# Reading a nanobody's interface with a mosquito salivary peptide

The starting design is a 117-residue nanobody lying along a strand and loop near the beginning of its target, a salivary secreted peptide from the Culex pipiens complex.

Target: MFKQHNFSWGVRGPYDVLLSRTTILEPPARSPYRTRTVNLYYPEKGQPGRTIAAINVIDGFGDGTGGTARLWSGGLGQNSTTVRLRSQRGRGLNFTVEIYGH

Starting nanobody: QVQLVESGGGLVQPGGSLRLSCAASRSISSSDPVGWYRQAPGKERESVASHRPGRPSRYADSVKGRFTISRDNAKNTVYLQMNSLKPEDTAVYYCTTYDYRRQENSWGQGTQVTVSS

Predicted structure:
Amino acid sequence: MFKQHNFSWGVRGPYDVLLSRTTILEPPARSPYRTRTVNLYYPEKGQPGRTIAAINVIDGFGDGTGGTARLWSGGLGQNSTTVRLRSQRGRGLNFTVEIYGH
Amino acid sequence: QVQLVESGGGLVQPGGSLRLSCAASRSISSSDPVGWYRQAPGKERESVASHRPGRPSRYADSVKGRFTISRDNAKNTVYLQMNSLKPEDTAVYYCTTYDYRRQENSWGQGTQVTVSS
């Protein structure tokens, strides 16, 4: 039985709006023993950040091959964050990251 | 990880009231936010109410003035008082909290609210 590897942080309130939605697609590494790691930064360089209330990481793989997500820096209550996405060995990445806030 | 169990849903006529309860398996920190979402069949889940301690509670425009979120820390329970219910309030209602210390969201199983004449 397969399950998605979704991750979430925080409680979205009624006035929190979508600040960012980014899909990270990475092919598998050439080696079956390696992982892919991508750091997603919010806000994009040169843009002002808004207060983050919730972060969702949605696994686009439905077959149990999804990776992991961690908040590496910043995050809830802050105006910036780094979300670190890491694949399983020999797999790529297919995550959609949604950031909500005001 | 905290377990959340919603109760208090049911069938009610338009104009009626319900109070939803959300019992937590352990105390929720006073700094952890709480909220209520709802999802009607075929629609996206929407936030209807939220509360961060130290800040005003927030409500969706469609429920403002009719719904009130509250919490009783002694009972580890979050409430949603729903007054003047309308058919468009028909949905499964979920309570949620975020544990800052463990960096974990928790969701209840949901409780059905049906508003129909």

Residues are numbered sequentially along each chain, without an antibody scheme. In the binder's CDR3 loop, Asn105 hydrogen-bonds to target Ser8 and the backbone of Trp9 and Gly10, Tyr98 rests against target Trp9, Gly10 and Leu76, and Tyr100 also touches Leu76. Binder Pro33 and Thr96 meet target Val11, while framework Tyr37 and Ser47 hydrogen-bond to the backbone of target Arg12. Farther along, binder Arg58 lies against target Pro14 and Tyr15, and binder Tyr59 and Lys64 hydrogen-bond to that tyrosine.

All structures and outcomes here are computed, and none has been confirmed by experiment. Each variant is made from, and compared with, the best design so far, called the working design.

## 1. Position 33

What does P33Y do in CDR1? The variant is far less likely to bind, by the model. Proline sits against target Val11, whereas tyrosine leaves the binder without a reliable placement. The large ring probably lacks room.

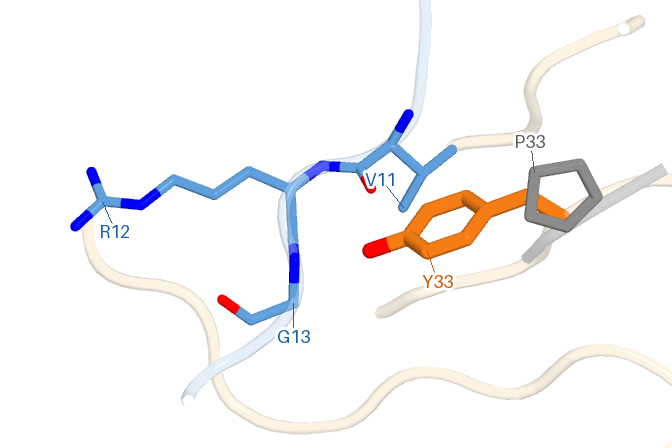
P33Y overlaid on the earlier pose near target Val11, Arg12 and Gly13, with the old side chain gray, the new one orange and target residues blue. Each close-up shows one of several predicted models, with close polar atoms joined by dashes; only those that persist from model to model count as bonds in the text.

## 2. Positions 98 and 100

How do Y98E and Y100N fare in CDR3? The modelled interface deteriorates sharply, and no dependable pose remains. Both tyrosines cover target Leu76, and smaller polar side chains probably suit that greasy surface poorly.

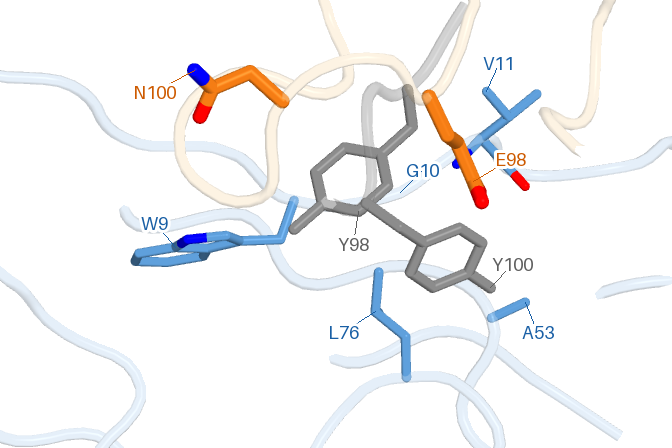
Y98E and Y100N overlaid on the earlier pose near target Trp9, Gly10, Val11, Ala53 and Leu76.

## 3. Positions 98 and 100

What about Y98H with Y100F? The pair is predicted to be very damaging. Both positions keep rings, yet the model cannot settle on a complex. Histidine may cover target Trp9, Gly10 and Leu76 less well, though the phenylalanine's share is unknown.

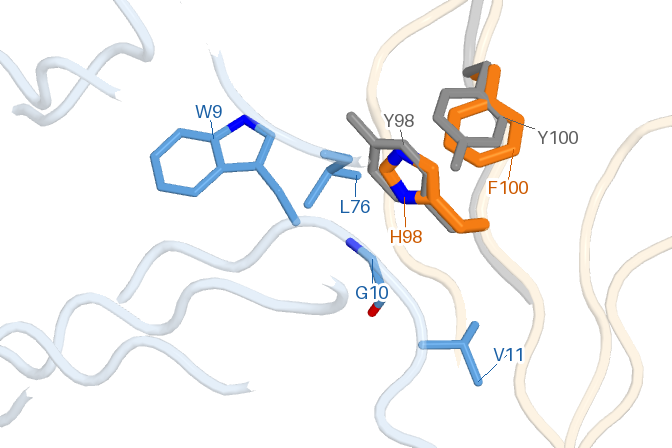
Y98H and Y100F overlaid on the earlier pose near target Trp9, Gly10, Val11 and Leu76.

## 4. Positions 58 and 98

What follows from R58V in CDR2 together with Y98N? Predicted binding is greatly reduced, and the pose becomes uncertain. The mutations replace both the arginine against target Pro14 and Tyr15 and the ring against target Trp9, so either could be responsible.

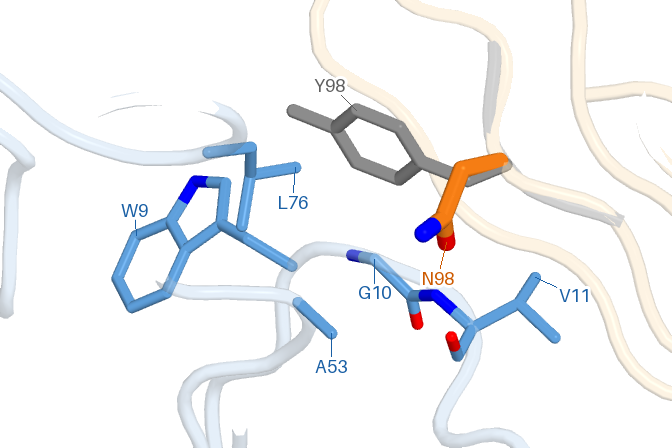
Y98N overlaid on the earlier pose near target Trp9, Gly10, Val11, Ala53 and Leu76.

## 5. Position 33

How does P33K compare? The modelled interface deteriorates severely, leaving no trustworthy arrangement. Lysine puts a long, charged chain where compact proline meets nonpolar target Val11. Since uncharged tyrosine also fares badly, size is a plausible common cause.

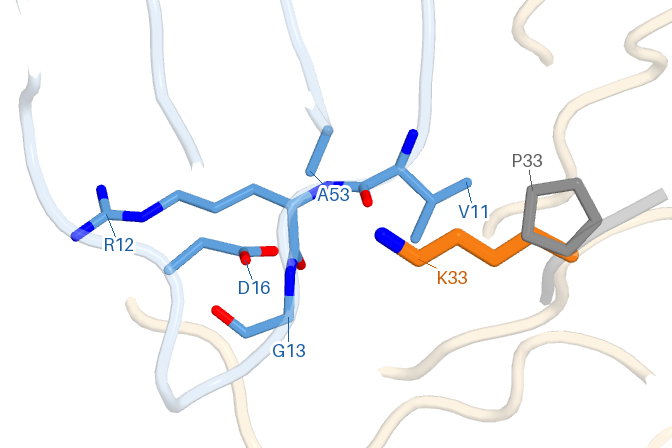
P33K overlaid on the earlier pose near target Val11, Arg12, Gly13, Asp16 and Ala53.

## 6. Positions 58 and 100

What happens with R58L and Y100M? Predicted binding is essentially unchanged, and the working design stays. Leucine takes over arginine's contacts with target Pro14 and Tyr15, while methionine loses tyrosine's hold on target Leu76. Neither the charge at 58 nor the ring at 100 appears essential.

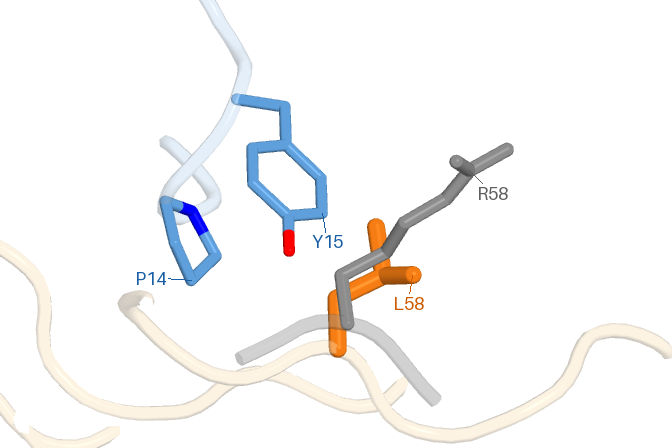
R58L beside target Pro14 and Tyr15.

## 7. Position 33

And P33A? This variant is more likely to bind, by the model, and becomes the working design. Alanine touches target Val11 as proline does, while binder Tyr100 loses contact with target Leu76. The contacts do not explain the gain, but a smaller residue with a freer backbone may seat more easily.

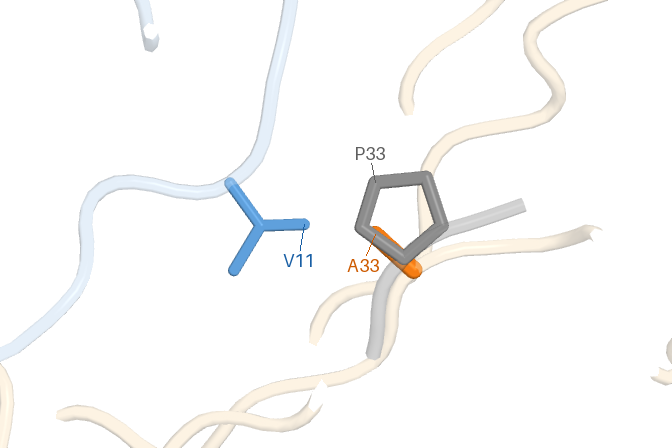
P33A beside target Val11.

## 8. Positions 35 and 105

What do G35Q in CDR1 and N105L in CDR3 bring? Together they are predicted to be highly damaging, with no convincing pose. Glycine only grazes target Val11, but glutamine may crowd it. Leucine's side chain also cannot replace asparagine's hydrogen bonds along target Ser8 to Gly10.

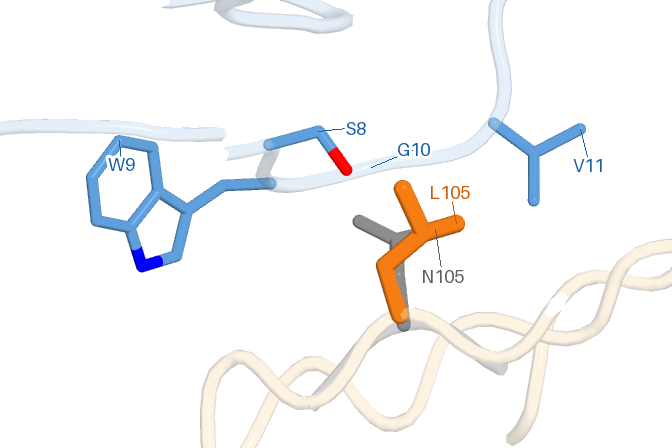
N105L overlaid on the earlier pose near target Ser8, Trp9, Gly10 and Val11.

## 9. Positions 58 and 103

How does R58L fare alongside Q103W in CDR3? The pair is predicted to be tolerated, without displacing the working design. Leucine again lies against target Pro14 and Tyr15, and tryptophan, like glutamine, hardly reaches target Trp9. Binder Ser47 adds a contact with target Arg12, to no evident benefit.

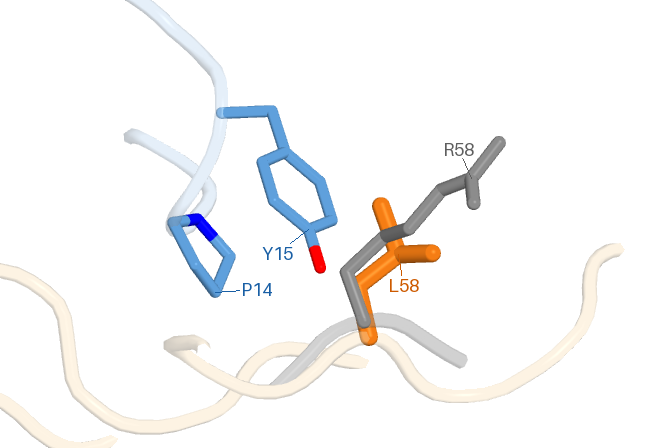
R58L next to target Pro14 and Tyr15.

## 10. Positions 35 and 52

What comes of G35K with R52D in CDR2? The variant is much less likely to bind, by the model, which cannot place it reliably. In the working design, binder Arg52 hydrogen-bonds to the backbone of target Val11 and forms a salt bridge with target Asp16. Aspartate would probably repel that partner, and lysine at 35 may add crowding.

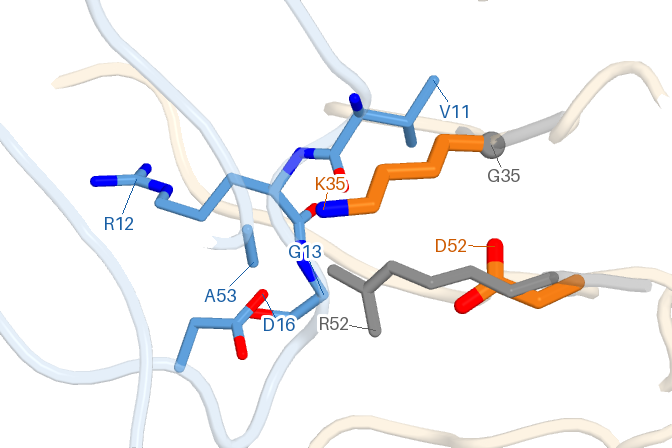
R52D and G35K overlaid on the earlier pose near target Val11, Arg12, Gly13, Asp16 and Ala53.

## 11. Positions 52 and 98

What about R52E with Y98E? Predicted binding is steeply reduced, and the pose is unresolved. One glutamate replaces the positive partner of target Asp16, and the other replaces the ring over target Trp9 and Leu76. Either loss could suffice.

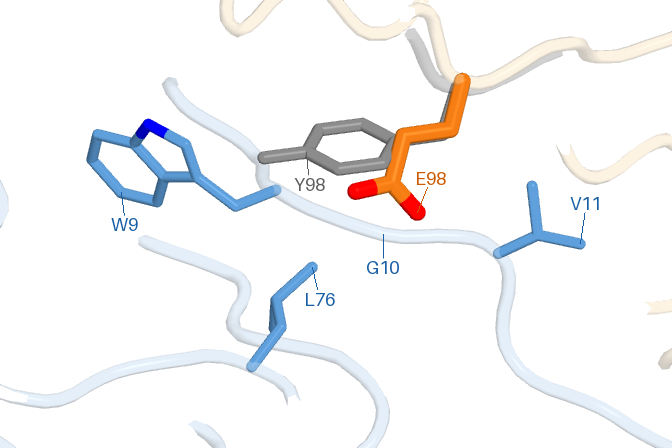
Y98E overlaid on the earlier pose near target Trp9, Gly10, Val11 and Leu76.

## 12. Positions 58 and 105

What do R58E and N105Q do? The modelled interface improves, and both mutations enter the working design. Glutamate keeps arginine's contact with target Pro14 but not Tyr15. Glutamine still touches target Ser8 and hydrogen-bonds to the Gly10 backbone, giving up asparagine's other contacts, while binder Tyr100 regains target Leu76. The gain comes despite these losses and cannot be assigned to either mutation.

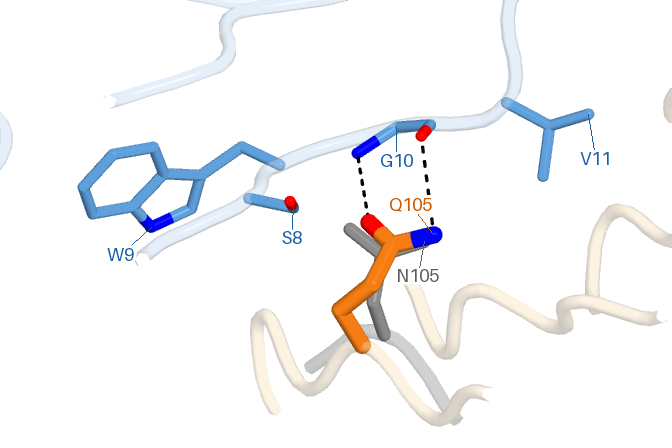
N105Q beside target Ser8, Trp9, Gly10 and Val11.

## 13. Position 98

What does Y98M do alone? Predicted binding is drastically reduced, with no credible pose. Methionine is hydrophobic but lacks tyrosine's broad, flat face against target Trp9, Gly10 and Leu76. This isolated mutation suggests that losing binder Tyr98 could account for the earlier paired losses too.

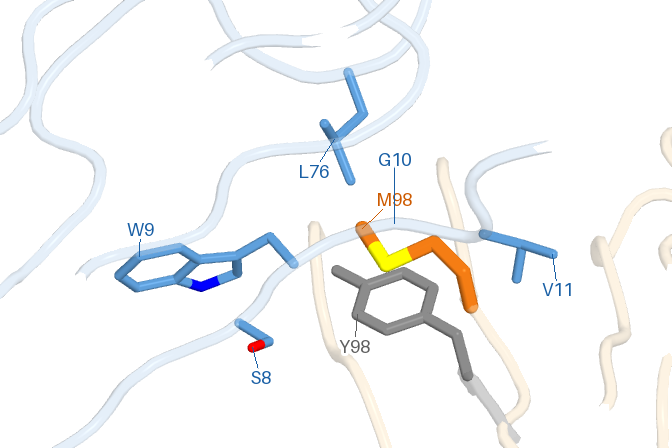
Y98M beside target Ser8, Trp9, Gly10, Val11 and Leu76.

## 14. Position 50

How does S50N in CDR2 fare? It is predicted to be severely damaging. Both side chains merely brush target Val11 through Pro14, and binder Ala60 even gains a contact with Pro14. These contacts leave the drop unexplained, though space beside the loop may be tight.

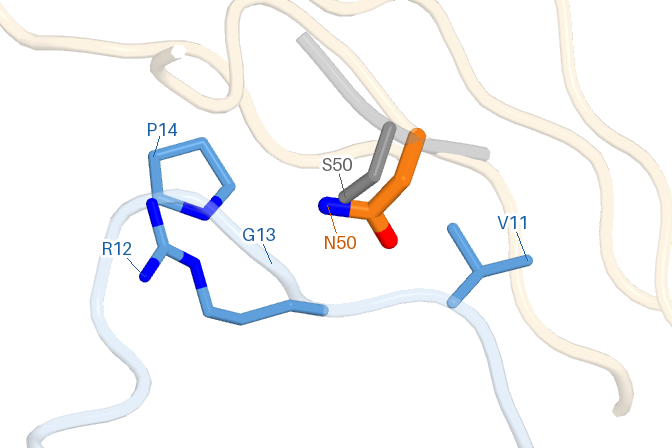
S50N beside target Val11, Arg12, Gly13 and Pro14.

## 15. Positions 34 and 59

What follows from V34L in CDR1 and Y59I in CDR2? The pair is predicted to be advantageous and is carried forward. Leucine, like valine, scarcely touches target Val11. Position 59 still hydrogen-bonds to target Tyr15 through its own backbone, which needs no particular side chain. Unchanged contacts reveal neither the cause nor which mutation helps.

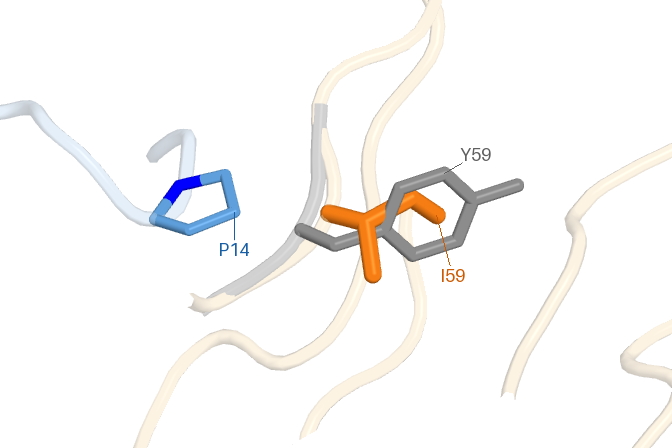
Y59I beside target Pro14.

## 16. Position 100

What about Y100W? The variant is less likely to bind, by the model. Tryptophan rests on target Leu76 just as tyrosine does, so the contacts offer no explanation. The larger ring may fit less comfortably.

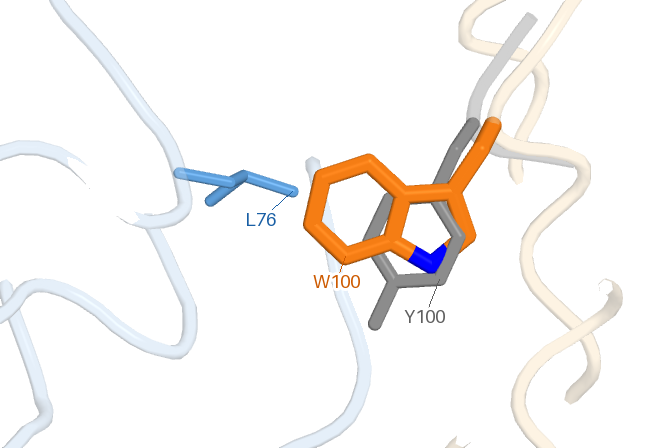
Y100W beside target Leu76.

## 17. Positions 33 and 105

What happens with A33F and Q105T? The modelled interface deteriorates badly, and the binder's placement becomes unreliable. Phenylalanine returns bulk to the spot against target Val11. Threonine may also be too short for the hydrogen bonds that glutamine now makes to the backbone of target Trp9 and Gly10.

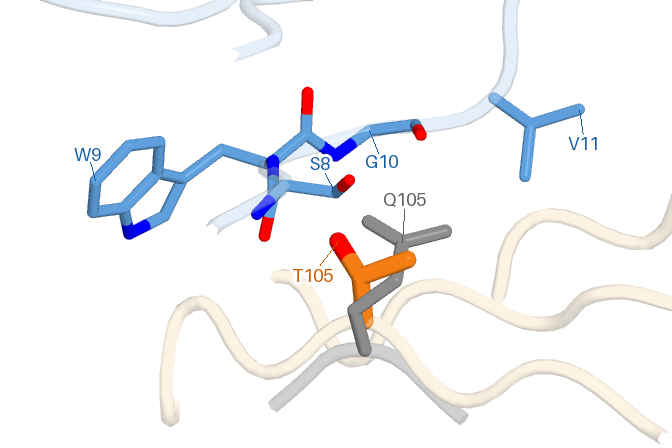
Q105T overlaid on the earlier pose near target Ser8, Trp9, Gly10 and Val11.

## The resulting design

The best design overall is variant 15, carrying P33A, V34L, R58E, Y59I and N105Q. Its predicted binding is greatly improved over the start, and its interface is modelled with confidence.

Final nanobody: QVQLVESGGGLVQPGGSLRLSCAASRSISSSDALGWYRQAPGKERESVASHRPGRPSEIADSVKGRFTISRDNAKNTVYLQMNSLKPEDTAVYYCTTYDYRRQEQSWGQGTQVTVSS

Here binder Glu58 touches both target Pro14 and Tyr15. In the framework, Glu44 forms a salt bridge with target Arg21, Ala60 meets target Pro14, and Asp61 hydrogen-bonds to target Tyr15.

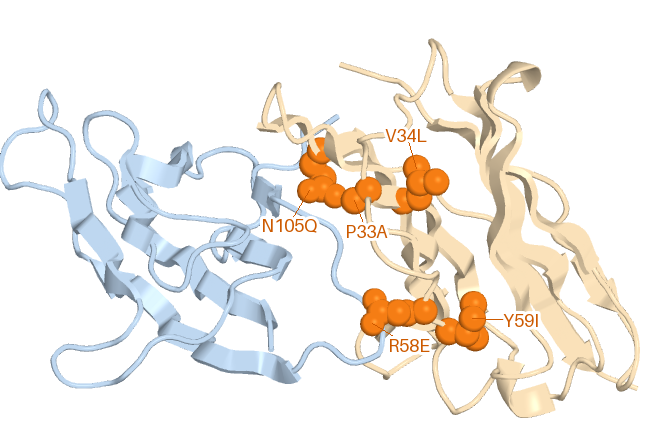
The final complex, with the target pale blue, the binder pale orange and side chains that differ from the start as orange spheres.

## What the target wants from a binder

The predictions favor a binder that follows target Ser8 through Asp16 closely, with tyrosine at binder position 98 covering target Trp9, Gly10 and Leu76. They favor small side chains beside target Val11, notably alanine at 33 and serine at 50, and probably glycine at 35.

The favored designs also hydrogen-bond to the target's backbone through an amide side chain at 105, Tyr37, Ser47 and Arg52, which additionally pairs with target Asp16. The case for these rests on contacts and paired mutations. Binder positions 58, 59, 100 and 103 appear more forgiving.

The predictions argue against replacing binder Tyr98, enlarging 33 or 50, and putting tryptophan at 100. Less certainly, they discourage bulk at 35, an acid at 52, and leucine or threonine at 105.